Design review of a minibinder against a DUF4254 domain-containing protein

The target was a DUF4254 domain-containing protein from Nocardia terpenica.

Target sequence: MTAIDQYAAARTTTLFPATGTMVAALRGSMNVPLSPLTQAAYELASKYRELIRDPSANELIHAQIAEIEARIDQLVTTQLPRSAADQVPPTVGAVINSLAMLWPLAEWALQRHPSTDGRLHRVWFRLAEVHNLYSDFVSNDPMEPVQLPTWSVIEAMRRELEK

Starting binder sequence: DDLEEEYEQALENYRSDLRYLAFEEDDIRRNADDDDEEAAAVEALIEIAAEEAAELQQIYRRIKRERRRRR

The predicted pose of the binder on its target:
Amino acid sequence: MTAIDQYAAARTTTLFPATGTMVAALRGSMNVPLSPLTQAAYELASKYRELIRDPSANELIHAQIAEIEARIDQLVTTQLPRSAADQVPPTVGAVINSLAMLWPLAEWALQRHPSTDGRLHRVWFRLAEVHNLYSDFVSNDPMEPVQLPTWSVIEAMRRELEK
Amino acid sequence: DDLEEEYEQALENYRSDLRYLAFEEDDIRRNADDDDEEAAAVEALIEIAAEEAAELQQIYRRIKRERRRRR
Repeated sequence: MTAIDQYAAARTTTLFPATGTMVAALRGSMNVPLSPLTQAAYELASKYRELIRDPSANELIHAQIAEIEARIDQLVTTQLPRSAADQVPPTVGAVINSLAMLWPLAEWALQRHPSTDGRLHRVWFRLAEVHNLYSDFVSNDPMEPVQLPTWSVIEAMRRELEK
Repeated sequence: DDLEEEYEQALENYRSDLRYLAFEEDDIRRNADDDDEEAAAVEALIEIAAEEAAELQQIYRRIKRERRRRR
């Protein structure tokens, strides 16, 4: 173990909030200590919450989402160790972006007649899967290769819940 | 075996808590006022349900690993 390894680990831990703090930001809590990353996650989840509640096309919201996602990617890229060749998908930036979609969907699913069948459970199990990726990352554990949902997948899951 | 039983028990706990959580959230909405205490209680239940879902998912991963090892 070298001083460089200890320094890199300390910087990674300093940048990335604990899972509970990140989840609180994604869920819209104002009692979370705000860093640039938790602020961006809060804003991103807020925009996805708007889309999930009202999926009518809105070019402005989609442009705002793209800008916030780019900011998260920049924050993650500038704070990770410079050995970028070892970055294996999914990246933690992509994990945060996916959680920002999944948390609003899971919350919205609870609000729609929660006695519905396994569709609610599939959403929450998917959320848990991605949640565990973030936990793996901040614990310096290898992230499992999980295919992250795109917005089109999230939108399809939402439509399935409306039937 | 022991893992599959653990999974089934965790699944029942998770489904039970999700059902309870959904009932509480609907009840609060039906009687909603400016009530920070009820909102905080719902938030706590959501966090518990999320932690249970994470545990369930981790048990599922262990079961998949065990089934691959037996092949």

All structures and outcomes here were computed, with each design judged at its predicted interface, and none was measured.

Mutant 1. R29G with R61K gave a loss of predicted affinity. Neither the starting binder nor this mutant settled into a reliable position on the target, so no contacts could explain the loss. The start remained the working design.

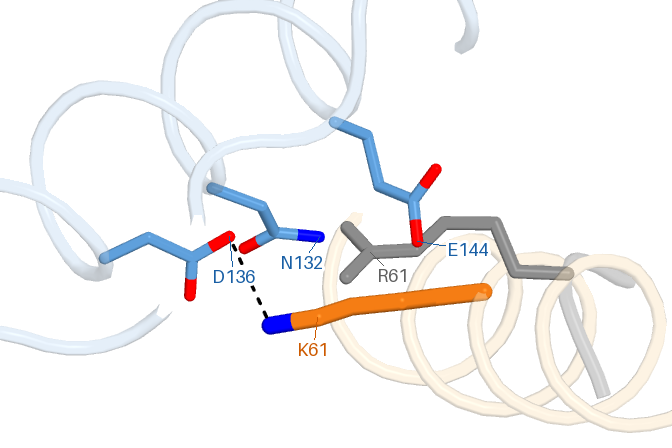
R61K near target Asn132, Asp136 and Glu144, with the old side chain gray, the new one orange and target residues blue. In every panel, a dashed line is a polar contact in that particular model; some don't hold up in repeat predictions, and the text doesn't count them.

Mutant 2. Here Y14T and A22L, both in the binder's first helix, were examined, and modelled binding was diminished. The placement was again too uncertain to interpret, and both edits were dropped.

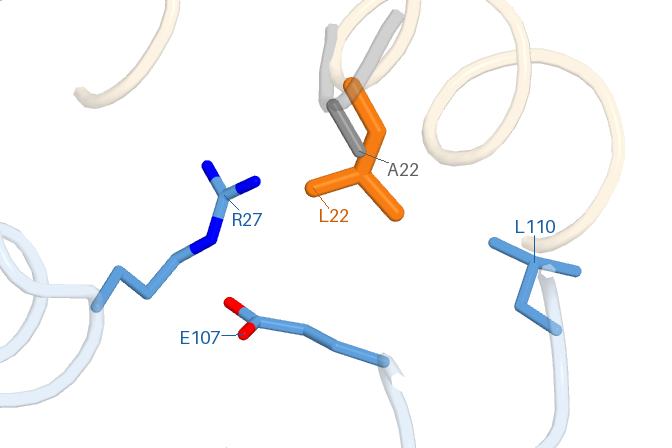
A22L near target Arg27, Glu107 and Leu110, with the old binder superimposed on the new pose.

Mutant 3. As a result of L18M and A50F, predicted affinity was gained. A defined complex emerged, with binder Met18 against target Leu120 and Trp124, and binder Phe50, on the second helix, among target Trp103, Trp124, Leu127 and His131. A ring could plausibly fill this largely aromatic patch as alanine could not, though neither edit was tested alone. The mutant became the working design.

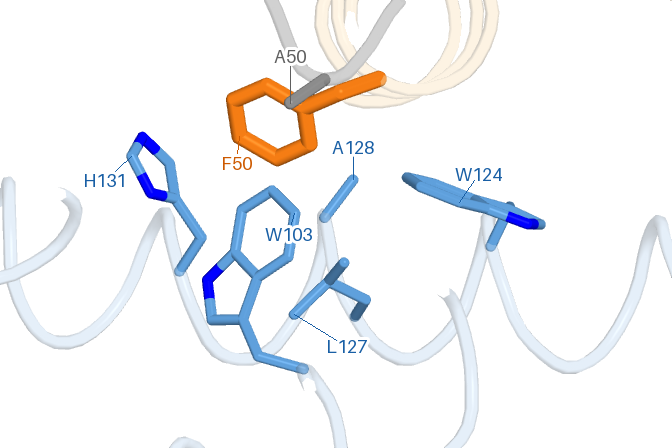
A50F with target Trp103, Trp124, Leu127 and His131.

Mutant 4. Swapping in A53G and R61V left a much weaker predicted binder, with no dependable pose. Binder Ala53 had rested on target Trp124, and binder Arg61 had formed a salt bridge with target Asp136. Glycine removed a methyl group and tends to loosen helices, while valine cannot pair with an acid. Either could have been responsible, and neither was kept.

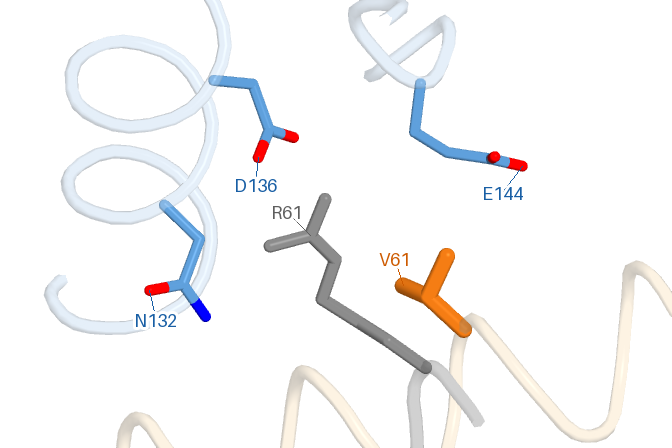
R61V near target Asn132, Asp136 and Glu144.

Mutant 5. The consequence of E43K, L45F and A53H was greatly weakened binding in the model. The pose became uncertain, and all were discarded. Binder Glu43 had paired with target Arg27, which a lysine would probably repel, and histidine may have been too bulky where binder Ala53 met target Trp124. Binder Leu45 had made no consistent contact.

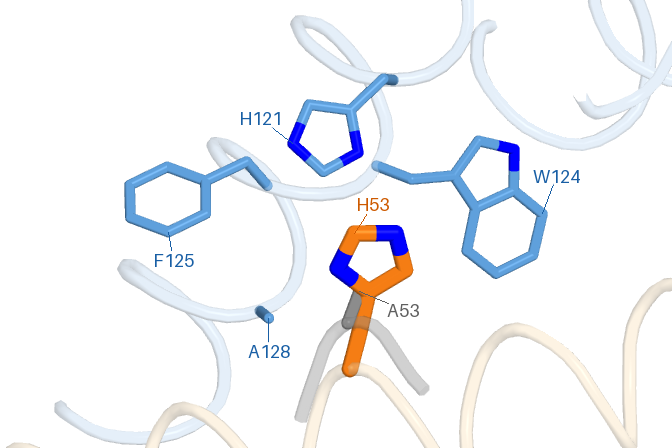
A53H near target His121, Trp124 and Phe125.

Mutant 6. R29Y with R61K brought a loss of predicted affinity and was rejected. Binder Arg29 had lain against target Gln111, and binder Arg61 had paired with target Asp136. Lysine kept the charge at 61 but may have lacked arginine's reach. With no reliable pose, the two edits' effects could not be separated.

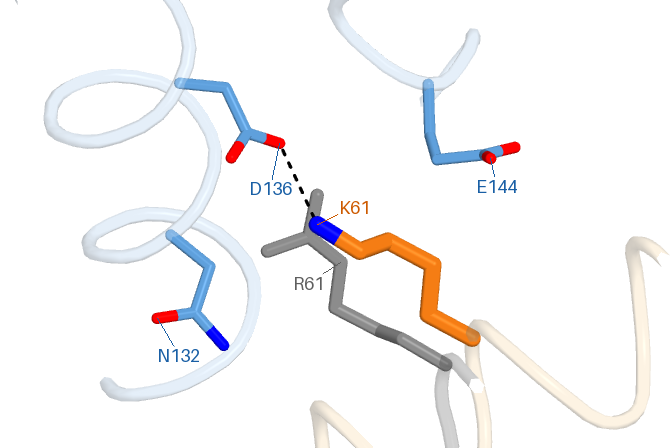
R61K beside target Asn132, Asp136 and Glu144.

Mutant 7. Y14H was examined alone, and it enhanced predicted binding. Binder His14 touched target His121 as the tyrosine had, and binder Arg15 and Met18 now reached that residue too. The smaller ring apparently let the first helix sit closer. His14 joined the working design.

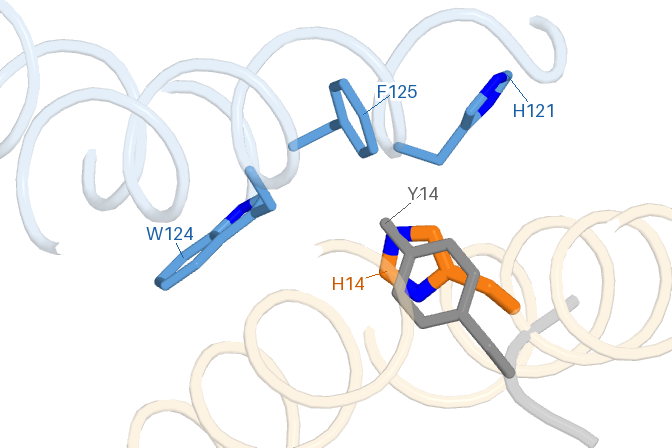
Y14H with target His121, Trp124 and Phe125.

Mutant 8. Through E25V and Q57V, a large amount of predicted affinity was gained. Binder Val25 retained the glutamate's contact with target Gln111 and added Leu110, while binder Val57 met target Phe125, Ala128 and Glu129, as the glutamine had. Compact nonpolar side chains probably cost less to bury here. Elsewhere, binder His14 hydrogen-bonded to the backbone of target His121 and binder Val42 reached target Gln111, though binder Ile46 drew back from target Arg27 and Trp124. Both edits were carried forward, their separate shares unknown.

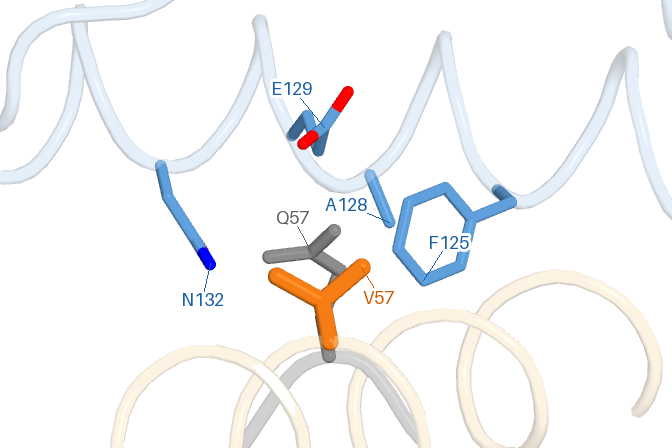
Q57V with target Phe125, Ala128 and Glu129.

Mutant 9. Introducing R29K, A53S and A54L made a stronger predicted binder. Binder Lys29 lay along target Gln111 and hydrogen-bonded to it, where arginine had bonded to its backbone. Binder Ser53 stayed against target Trp124. Binder Leu54 covered target Ala128 and His131, whereas alanine had only grazed Ala128. The added nonpolar coverage may have helped offset losses that included binder His14's hydrogen bond. All three edits entered the working design.

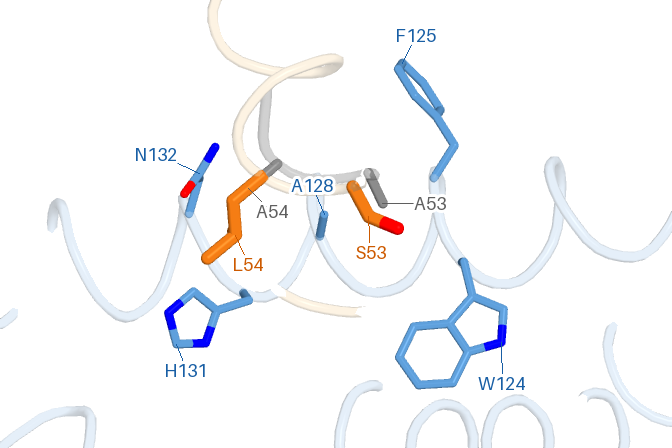
A53S and A54L with target Trp124, Ala128 and His131.

Mutant 10. The consequence of R19G and E24Q was roughly preserved binding in the model. Binder Arg19's contact with target Thr116 disappeared, suggesting that this loop contact mattered little. Binder position 24 had no steady partner before or after. The working design stood.

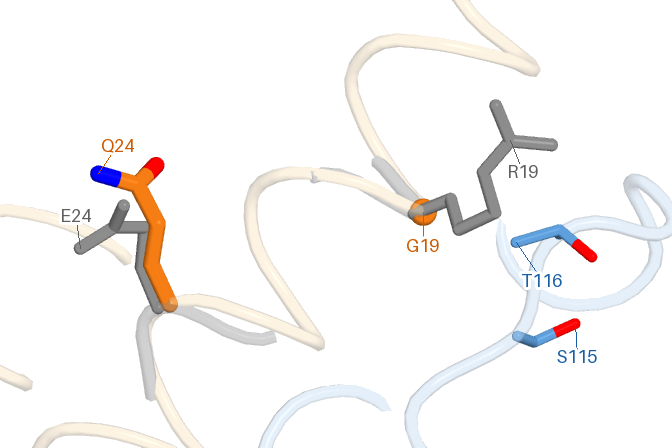
R19G and E24Q with target Ser115 and Thr116.

Mutant 11. L11K, A32I and I46F gave near parity in predicted affinity and were not retained. Binder Phe46 pressed against target Glu107, Leu110, Gln111 and Trp124, which isoleucine had only brushed, and binder Glu47 paired with target Arg27. However, binder Val42 lost target Gln111, binder Phe50 lost target Trp124, and binder Glu43 approached the like-charged target Glu107, perhaps cancelling the gains. Binder position 11 still only grazed target His121, and loop position 32 stayed clear.

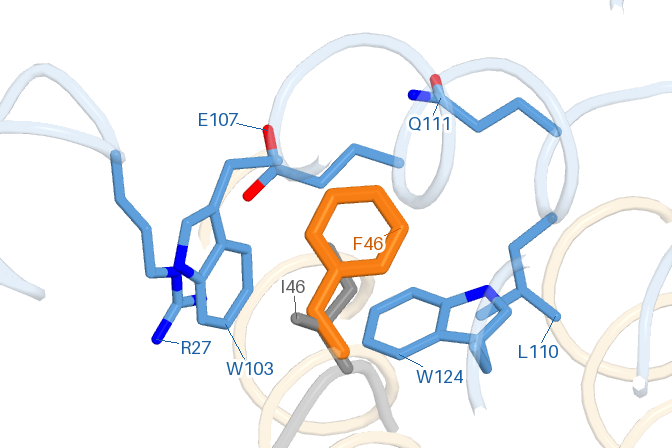
I46F with target Glu107, Leu110, Gln111 and Trp124.

Mutant 12. Here I46F was examined with E47S, and predicted binding was essentially unaffected. Binder Phe46 made the same contacts, and binder Ser47 hydrogen-bonded to target Arg27, where the glutamate had lacked a steady partner. Binder Val42 again lost target Gln111, so the ring seemed partly to trade one contact for another. Neither edit was adopted.

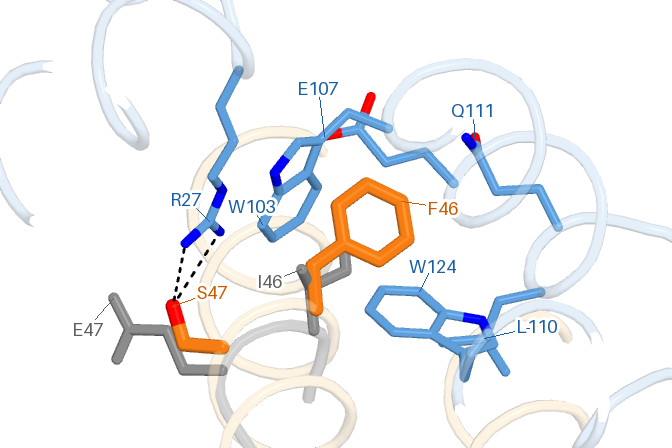
I46F and E47S with target Arg27, Glu107, Leu110 and Trp124.

Mutant 13. With L11F and R19Y, predicted affinity was neither appreciably gained nor lost. Binder Phe11 met target His121 more fully than leucine had, and binder His14 hydrogen-bonded to it, while binder Tyr19 gave up target Thr116. Further contact with His121 brought no evident net benefit, and the edits were set aside.

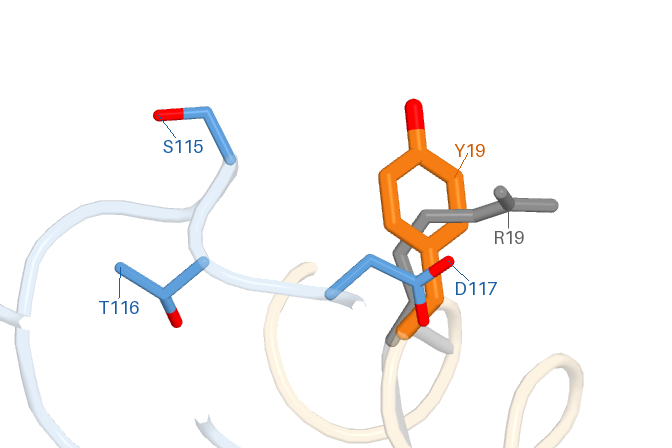
R19Y near target Ser115, Thr116 and Asp117.

Mutant 14. Swapping in Y7I and M18L left an about equally good predicted binder. Binder Leu18 matched methionine's contacts with target Leu120, His121 and Trp124, suggesting that either hydrophobic side chain sufficed. Binder position 7 lost only a faint touch on target Phe125. The working design was unchanged.

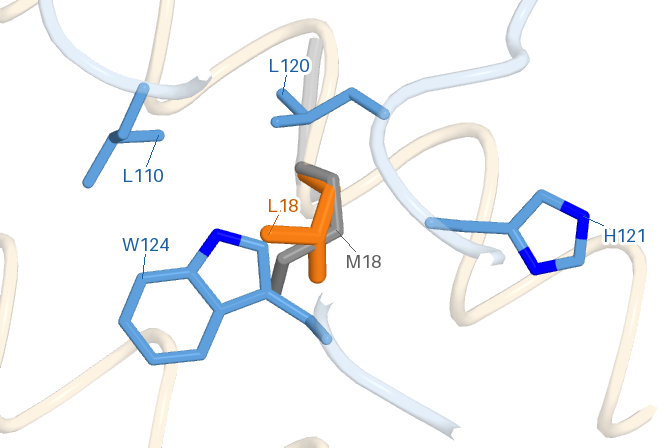
M18L with target Leu120, His121 and Trp124.

Mutant 15. R19G, F23S and E43N had the consequence of broadly preserving modelled binding. Binder positions 19 and 23 let go of target Thr116 and Pro114, respectively, again suggesting a dispensable loop contact. Binder Asn43 replaced the salt bridge to target Arg27 with a hydrogen bond, so a neutral partner appeared adequate. None was carried forward.

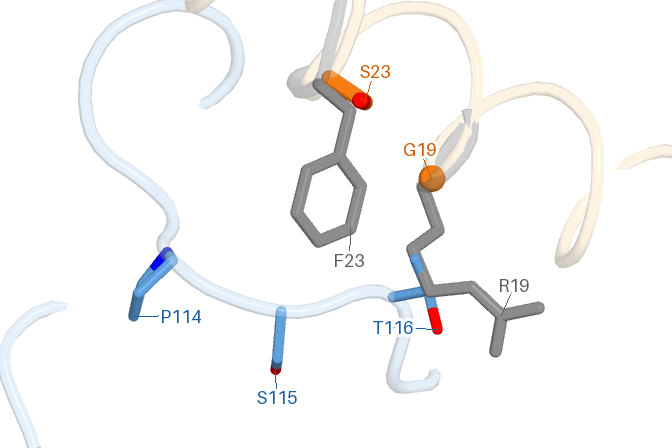
R19G and F23S near target Pro114, Ser115 and Thr116.

Mutant 16. R15Y with L45I came out near parity in predicted affinity. Binder Tyr15 kept arginine's contact with target His121 and added Gly118, while binder position 45 still only skimmed target Leu110. Both sites seemed peripheral, and neither edit was kept.

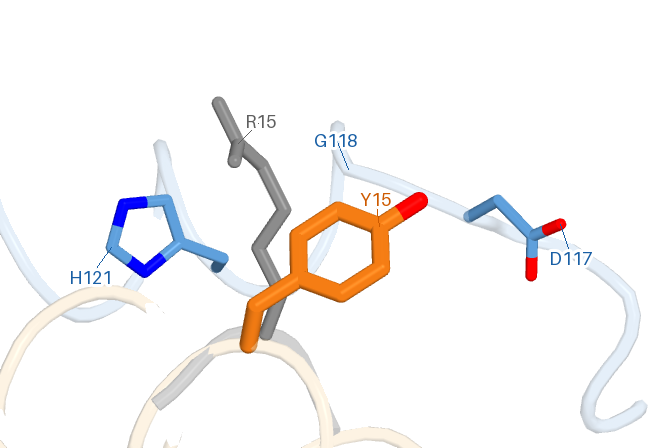
R15Y with target Asp117, Gly118 and His121.

Mutant 17. When L21F, A49L and F50L were examined, predicted binding was sharply diminished. Binder Leu50 reached only target Trp103, abandoning Trp124, Leu127 and His131. Binder Leu49 added target Leu110 to alanine's contact with Trp124, and binder position 21 still just grazed Leu110. Binder Lys29 also lost target Gln111. Removing the ring at 50 was the likeliest cause, although crowding at 49 could have contributed. The mutant was rejected.

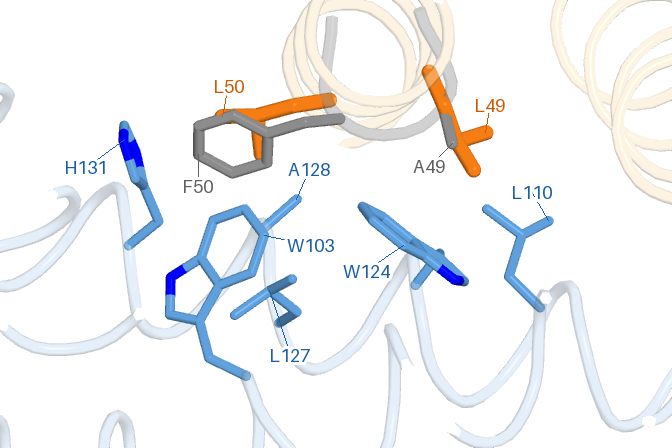
F50L and A49L with target Trp103, Trp124, Leu127 and His131.

Mutant 18. As a result of V25L and R68Y, predicted affinity hardly moved. Binder Leu25 held target Leu110, but both it and binder Val42 lost Gln111. Binder position 68 gave up its salt bridge to target Glu144, and binder Arg61 formed one instead, possibly compensating. The working design stayed.

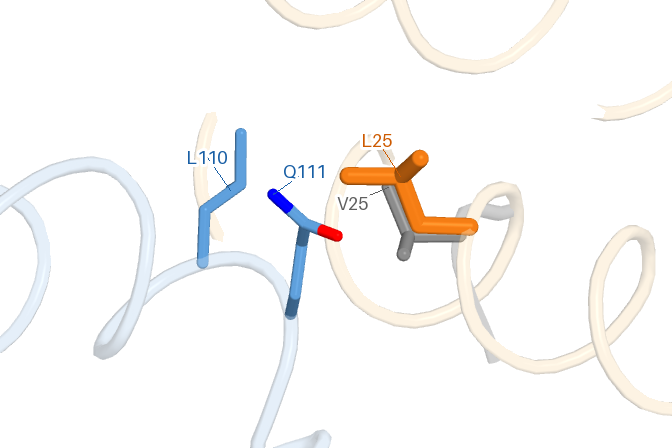
V25L with target Leu110 and Gln111.

Mutant 19. Introducing Y7Q and S53R left a far weaker predicted binder. Binder Arg53 kept serine's contact with target Trp124, reached Phe125 and hydrogen-bonded to His121. Yet binder His14 and Arg15 lost target His121, and binder Met18 lost target Leu120, as though the long side chain had wedged the first helix away. Losing binder Tyr7's faint contact with target Phe125 had been tolerated in mutant 14, making Arg53 the stronger suspect. Both edits were dropped.

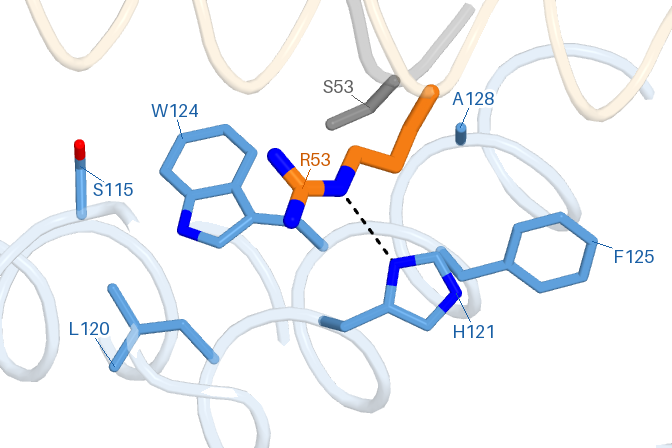
S53R with target Leu120, His121, Trp124 and Phe125.

The best design overall was mutant 9, carrying Y14H, L18M, E25V, R29K, A50F, A53S, A54L and Q57V. It had a confidently modelled interface and was predicted to bind far better than the start.

Final binder sequence: DDLEEEYEQALENHRSDMRYLAFEVDDIKRNADDDDEEAAAVEALIEIAFEESLELVQIYRRIKRERRRRR

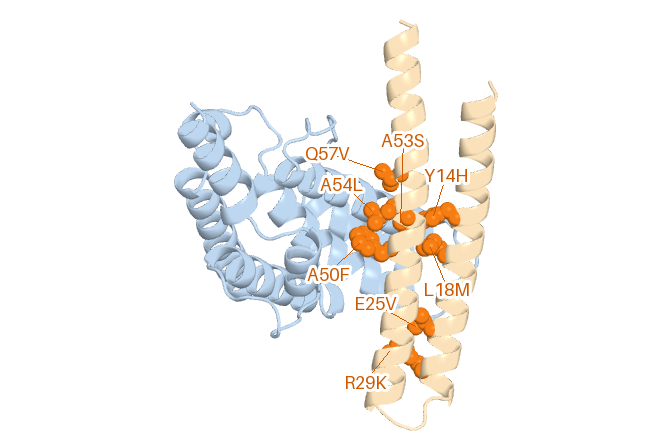
The final complex, with the target pale blue, the binder pale orange and side chains that differ from the start as orange spheres.

Against this target, the predictions favored close, mostly nonpolar coverage of the helical surface around Trp124. On the binder, that meant phenylalanine at 50 among target Trp103, Trp124, Leu127 and His131, methionine or leucine at 18, and a small alanine or serine at 53. Histidine at binder position 14 suited target His121 better than tyrosine, the only effect isolated by a single edit. The favored combinations also placed binder Leu54 and Val57 over target Ala128, and binder Val25 and Lys29 by target Gln111.

At the edges, the predictions supported keeping binder Arg61 opposite target Asp136, and an acidic or neutral polar residue at binder position 43 facing target Arg27. Contacts with the target's Pro114 and Thr116, and extra bulk at binder positions 11, 15 and 46, offered little. The changes to avoid, all inferred from combined edits, were glycine or a large side chain at binder position 53, loss of the ring at 50, a positive charge at 43 and replacement of Arg61.